Engineer: The target is a winged helix-turn-helix transcriptional regulator from an unclassified Mesorhizobium, possibly just one domain.

Target sequence: MLTLTLRRLERDGLVKRTAYPTIPLKVEYELTEMGHSLIQPLEALSSWGQQNRSAIEASRRDYDRDVAAGS

Starting nanobody, numbered sequentially: QVQLQESGGGLVQAGSSLRLACAATGSIFVILRMGWYRQAPGKQRGMVAIIRYDGSTNYADSVKGRFTISRDNAKNTVYLQMNSLKPEDTATYYCHAVALTITGEELPQDDYWGQGTQVTVSS

Backbone model:
């Protein structure tokens, strides 16, 4: 499915990374103000995915079968 | 990974109140939504109440006006205040969360369920 990465979110200004010079090294991630505005769209996408779960799973099974047969 | 721990269930008389709590722990980046589902013997598990990141809520018709869901974002905890309990509210109540977790540099999304807490309402 769609996978977000901390590196991409940091690059886009949606997440702030703070590293503390402790032993062991402590790294914290926080949503920026713009980052918080992303969470509602993500929740909506999650809900859409759940509504379509059976159809998505059926499509995956068909794809995996076809790939195995076509090799 | 996320663990959900429910508390607050029990045996009460009709007309009484109970408050359920569910605390989420683990490598949580953000919880997109949390909620409560219930299942009575011989019935399908059904939604009772959900609360989303923005605070918006949905309730099953059978509980509107009697149950209130709320969330403490600082504690990653959701509560269900159940007032005016009826015998038909008797069920196992399950906490549910949809969350992004931190796995290395990835933020995978998944569903998480609690073990359930029994609510029994006697007439």
């Amino acid at each position: 499915m769609l996978t977000l990465t901390l590196r991409r979110l940091e690059r886009d200004g949606l997440v702030k990374r703070t590293a503390y010079p402790t032993i062991p090294l402590k790294v914290e991630y926080e949503l920026t103000e713009m980052g918080h505005s992303l969470i509602q769209p993500l929740e909506a996408l999650s809900s859409w995915g759940q509504q379509n779960r059976s159809a998505i799973e059926a499509s995956r099974r068909d794809y995996d079968r076809d790939v195995a047969a076509g090799s | 990974q996320v663990q959900l721990q429910e508390s607050g269930g029990g045996l009460v008389q009709a007309g009484s109140s109970l408050r359920l709590a569910c605390a989420a722990t683990g490598s949580i980046f953000v919880i997109l939504r949390m909620g409560w589902y219930r299942q009575a013997p011989g019935k399908q598990r059904g939604m009772v109440a959900i609360i989303r990141y923005d605070g918006s809520t949905n309730y099953a018709d059978s509980v509107k006006g009697r149950f209130t869901i709320s969330r403490d974002n600082a504690k990653n905890t959701v509560y269900l205040q159940m007032n005016s309990l009826k015998p038909e509210d008797t069920a196992t109540y399950y906490c549910h969360a949809v969350a992004l977790t931190i796995t290395g540099e990835e933020l995978p999304q998944d569903d998480y369920w609690g073990q359930g807490t029994q609510v029994t309402v006697s007439s």

Analyst: All structures and binding outcomes here are computed, not measured.

Engineer: What's the verdict on F29->Y + V30->L + R52->E + D111->Y?

Analyst: Unfavourable, with far weaker predicted binding and no reliable pose. Binder R52 and D111 lose the charges that pair with target E43 and R53, and glutamate at 52 probably repels E43.

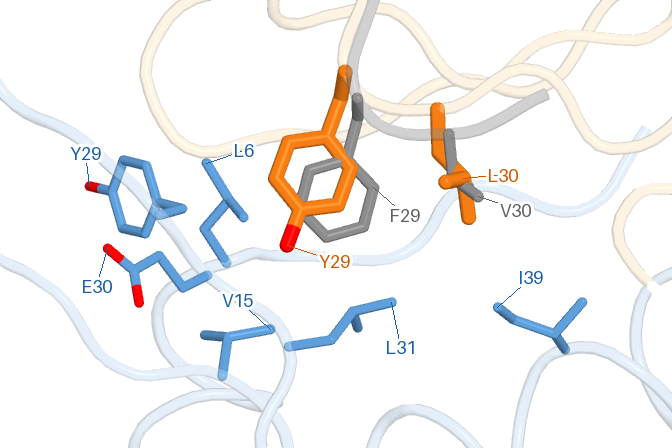
F29->Y and V30->L beside target L6, V15, L31 and I39, with old side chains gray, new ones orange and target residues blue. Dashes in these pictures mark polar contacts in a single prediction; the text follows the consensus of the predictions, so the two can differ.

Engineer: With V30->I + Y53->R, would the complex be more or less stable?

Analyst: Far less stable in the prediction, with no settled pose. Both original residues rest against target I39, and binder Y53 hydrogen-bonds to target H36. Arginine may suit that partly hydrophobic patch poorly.

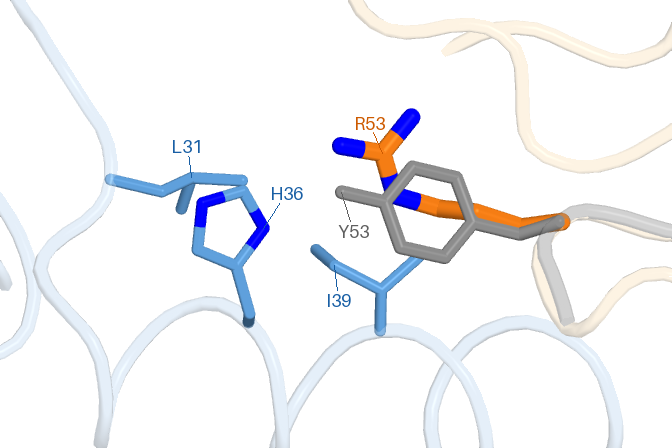
Y53->R overlaid on the baseline pose near target L31, H36 and I39.

Engineer: Does L32->A + R33->H + R52->E + L100->V strengthen the binder's hold?

Analyst: No, predicted binding gets much weaker, and placement is uncertain. This removes both arginines that pair with target E43. Histidine probably can't span binder R33's hydrogen bonds to target S46, S47 and Q50.

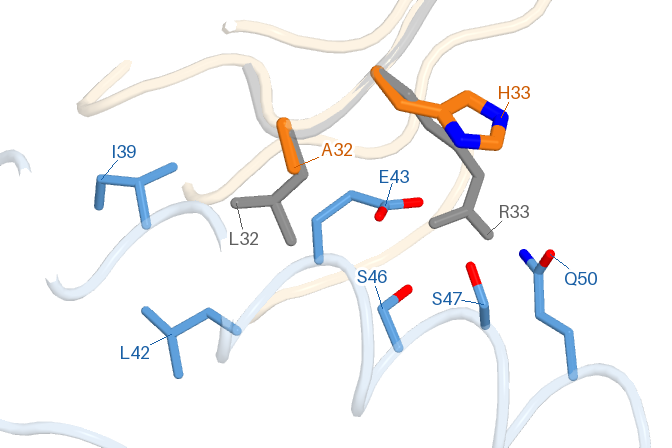
R33->H and L32->A overlaid on the baseline pose near target L42, E43, S46, S47 and Q50.

Engineer: What about V98->F + Q109->E?

Analyst: Unfavourable: weaker predicted binding, without a dependable pose. In CDR3, V98 grazes target S46 and Q50, while Q109 hydrogen-bonds to S46. A bulky ring might crowd that spot, though either substitution could be responsible.

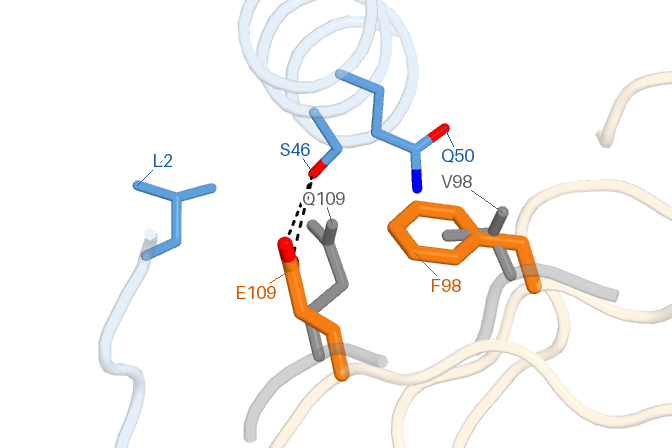
Q109->E and V98->F near target L2, S46 and Q50.

Engineer: Would F29->S + R52->N + E105->D + D111->V make the complex more or less stable?

Analyst: Much less stable, as modelled, with the pose unresolved. Serine can't replace binder F29's hydrophobic contact with target L6, V15 and L31, and positions 52 and 111 lose their charges. Any of these could matter.

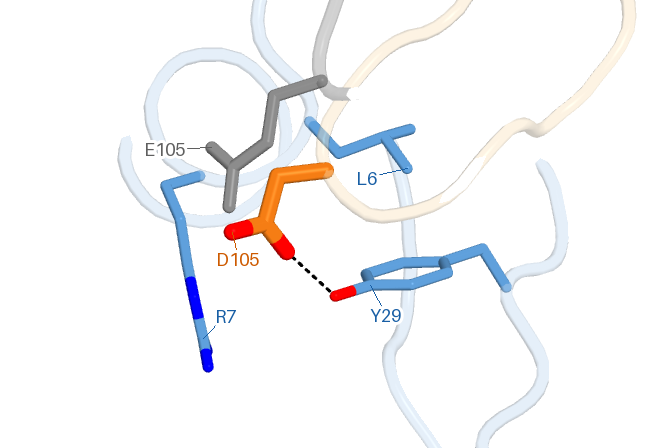
E105->D near target L6, R7 and Y29.

Engineer: Does G104->F + E105->H + Q109->L + D111->T strengthen binding?

Analyst: No, predicted binding stays roughly where it was. Salt bridges to target R7 and R53 disappear, as do hydrogen bonds to S46. But binder H105 keeps the backbone bond to target L6, and binder L109 gains a backbone bond and packing with target L2, perhaps compensating.

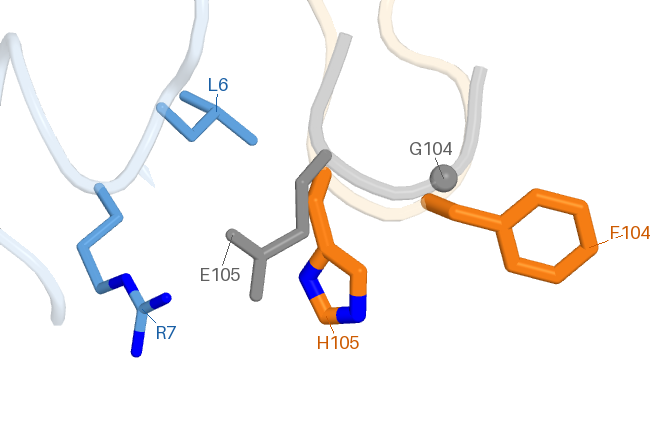
E105->H and G104->F beside target L6 and R7.

Engineer: What's the verdict on D54->L + G104->R + E105->L + D111->G?

Analyst: Very unfavourable for predicted binding, with no trustworthy pose. The previous candidate tolerates losing the same salt bridges, so I suspect the replacements, perhaps binder R104 near target R7.

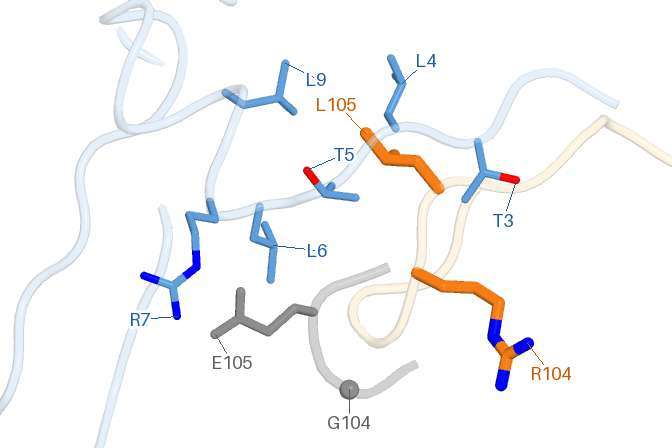
E105->L and G104->R overlaid on the baseline pose along target T3 to R7 and L9.

Engineer: Would E105->D + Q109->E leave the complex more or less stable?

Analyst: More stable in the prediction, so this becomes the baseline. The shorter D105 keeps the backbone bond to target L6 and trades the R7 salt bridge for hydrogen bonds to the L6 and R7 backbone. Binder E109 still bonds to target S46. Neither earns sole credit, but their earlier setbacks probably came from accompanying substitutions.

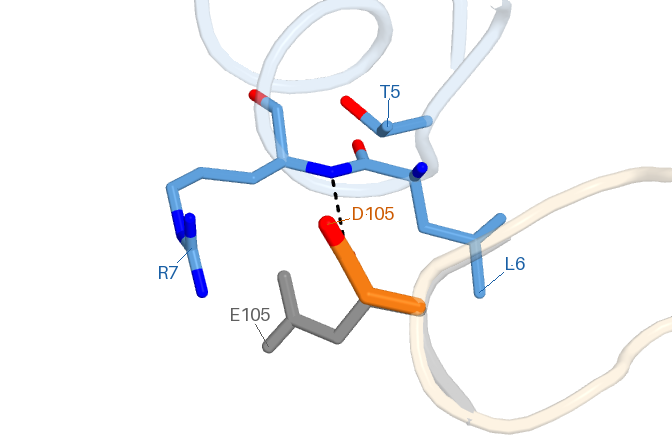
E105->D beside target T5, L6 and R7.

Engineer: Does F29->Y + R52->F + Y53->R + L107->F tighten the hold?

Analyst: No, predicted binding falls sharply, leaving no clear pose. Binder R52's salt bridge to target E43 goes again. Binder L107 lies against target L4 and L6, where a rigid ring may fit poorly.

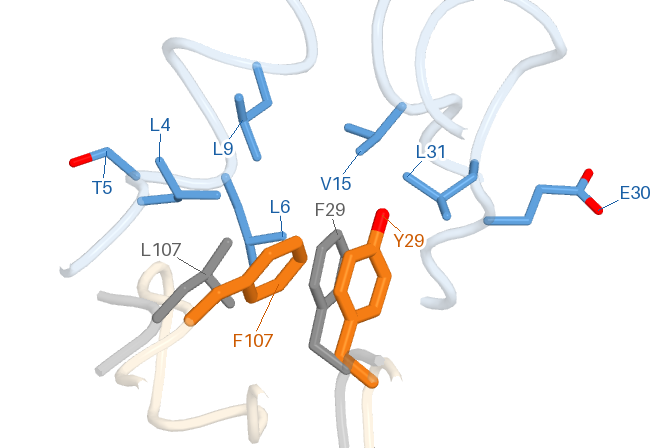
F29->Y and L107->F among target L4, L6, L9, V15 and L31.

Engineer: And the verdict on T57->A + D105->E + P108->V + E109->Q?

Analyst: Unfavourable, with weaker predicted binding. Binder E105 regains the salt bridge to target R7 but loses the extra backbone contacts, and Q109 leaves target S46 for L2. Positions 57 and 108 make little or no contact, so undoing the earlier pair is the likelier cause.

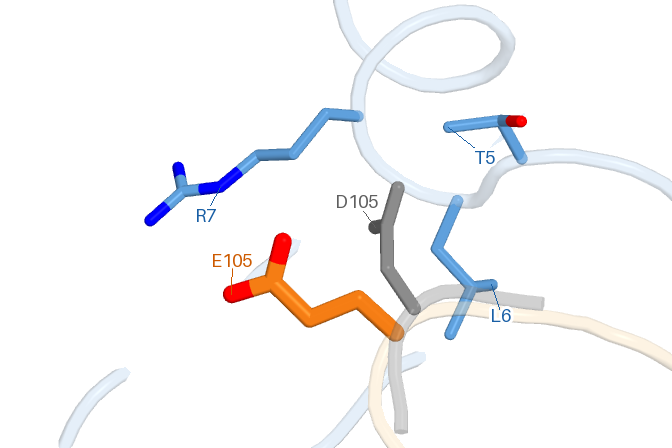
D105->E beside target T5, L6 and R7.

Engineer: With F29->P + R33->S + V98->F + L107->R, is the complex more or less stable?

Analyst: Predicted to be far less stable, with no convincing pose. Serine is too short for binder R33's network along the target helix, and arginine at 107 brings charge to the target's leucines. Both plausibly hurt.

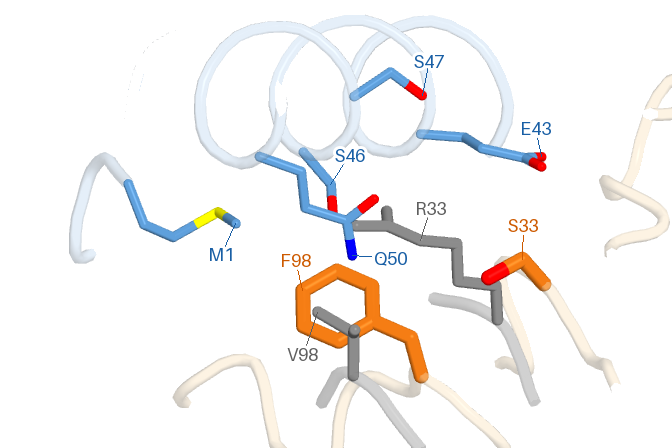
R33->S and V98->F near target M1, E43, S46, S47 and Q50.

Engineer: Does R33->T + R52->K + D54->L + I102->F strengthen binding?

Analyst: No, it's predicted to weaken greatly, and the pose is uncertain. Lysine keeps a positive charge for target E43, but threonine probably can't supply binder R33's reach or multiple hydrogen bonds.

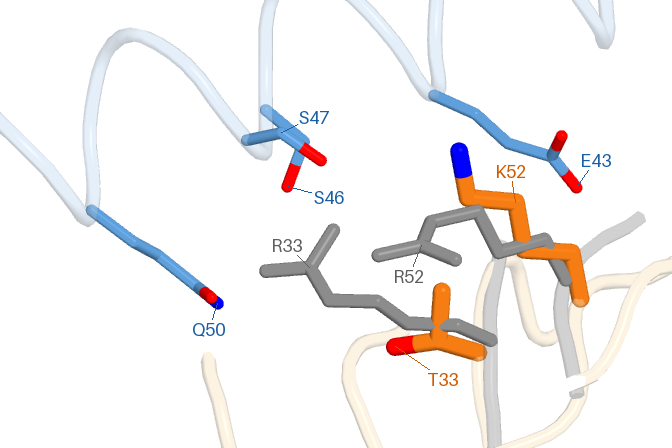
R33->T and R52->K facing target E43, S46, S47 and Q50.

Engineer: What's the verdict on D54->G + T101->I + E106->D + P108->V?

Analyst: Favourable: predicted binding improves, and this is the new baseline. Binder D106 now meets target T3, V108 meets M1, and I102 settles against L6. Binder F29 shifts toward target Y29 and E30. G54 loosens contact with target Q40, and I101 makes no lasting contact. Replacing proline may help CDR3 follow the target's N-terminus, but no substitution is isolated.

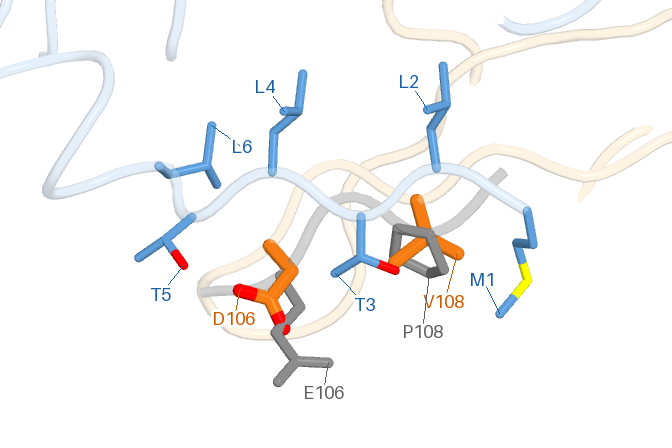
E106->D and P108->V along target M1 to L6.

Engineer: Would L32->H + D105->E + L107->Y + E109->F make the complex more or less stable?

Analyst: Much less stable, by prediction, with no reliable placement. In the baseline, binder L107 nestles against target L6 and L9, and E109 engages target M1, L2 and S46. Aromatic replacements may disrupt that close fit.

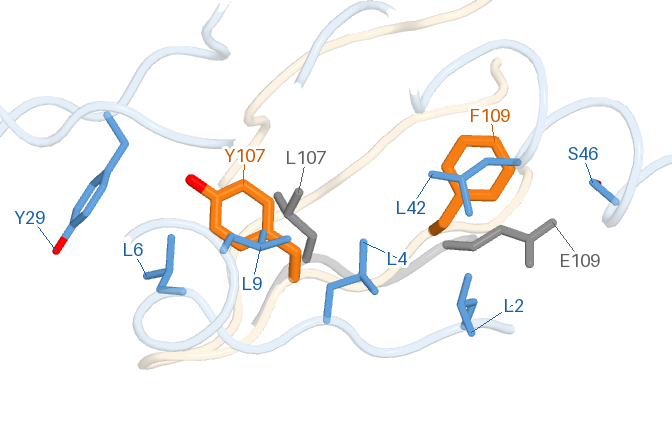
L107->Y and E109->F near target L2, L4, L6, L9 and S46.

Engineer: Does Y53->W + I102->E + G104->V + E109->I strengthen the hold?

Analyst: No, predicted binding gets far weaker. Binder W53 still touches target H36 and I39 but loses the hydrogen bond. E102 gives up hydrophobic packing with target L6 and Y29. I109 gains contact with target L42, but neither it nor binder R33 bonds to S46. The added packing apparently can't cover the losses.

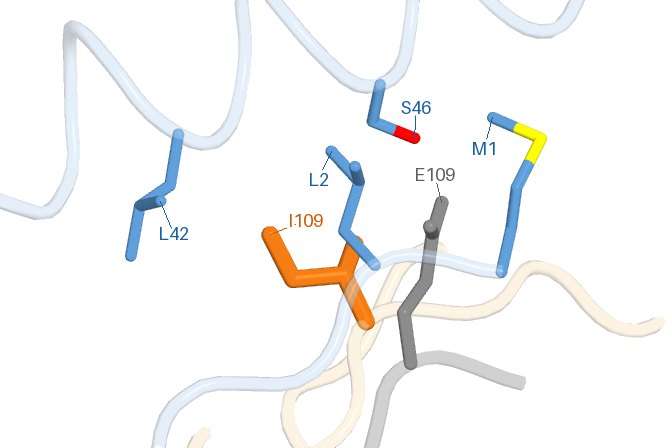
E109->I near target M1, L2, L42 and S46.

Engineer: What's the verdict on F29->K + I102->F?

Analyst: Unfavourable, with weaker predicted binding. Binder F102 keeps isoleucine's partners, target L6 and Y29. Binder K29 only brushes target Y29, where phenylalanine covered Y29, E30 and L31, making it the likelier cause. Binder Y53 also loses its bond to target H36.

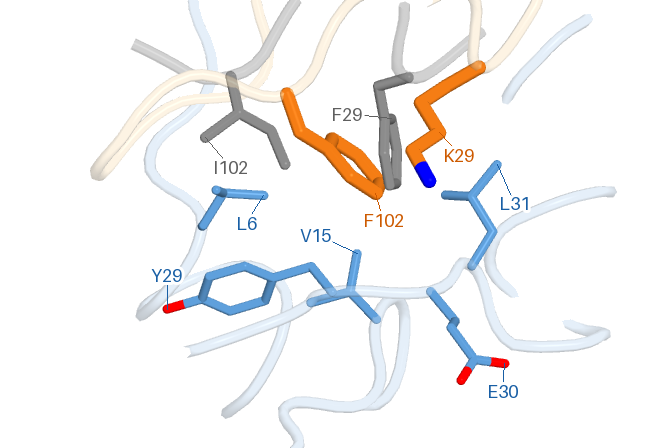
I102->F and F29->K near target L6, V15, Y29, E30 and L31.

Engineer: Which design comes out best overall?

Analyst: The one carrying D54->G + T101->I + E105->D + E106->D + P108->V + Q109->E. Its predicted binding is far better than the start's, with moderate confidence in the interface.

Final sequence: QVQLQESGGGLVQAGSSLRLACAATGSIFVILRMGWYRQAPGKQRGMVAIIRYGGSTNYADSVKGRFTISRDNAKNTVYLQMNSLKPEDTATYYCHAVALIITGDDLVEDDYWGQGTQVTVSS

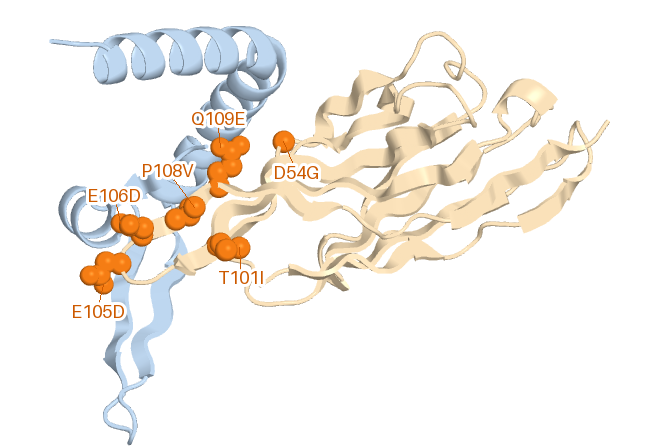
The final complex, target pale blue and binder pale orange, with side chains that differ from the start as orange spheres.

Engineer: What does this target want from a binder?

Analyst: Along the target helix, the predictions favour arginines at binder 33 and 52 around E43, with R33 also reaching S46, S47 and Q50. They favour Y53 against target H36 and I39, and hydrophobic F29 and I102 near target Y29.

Along the target's N-terminus, they favour CDR3 backbone bonds from binder 105, 107 and 109 to target L6, L4 and L2. The preferred side chains are a short acid at 105, leucine at 107 and glutamate at 109, which reaches target S46. Salt bridges to target R7 and R53 look dispensable.

They disfavour replacing either arginine, putting charge at 29, 102 or 107, and adding rings at 98 or 107, though every such warning comes from substitutions made in combination.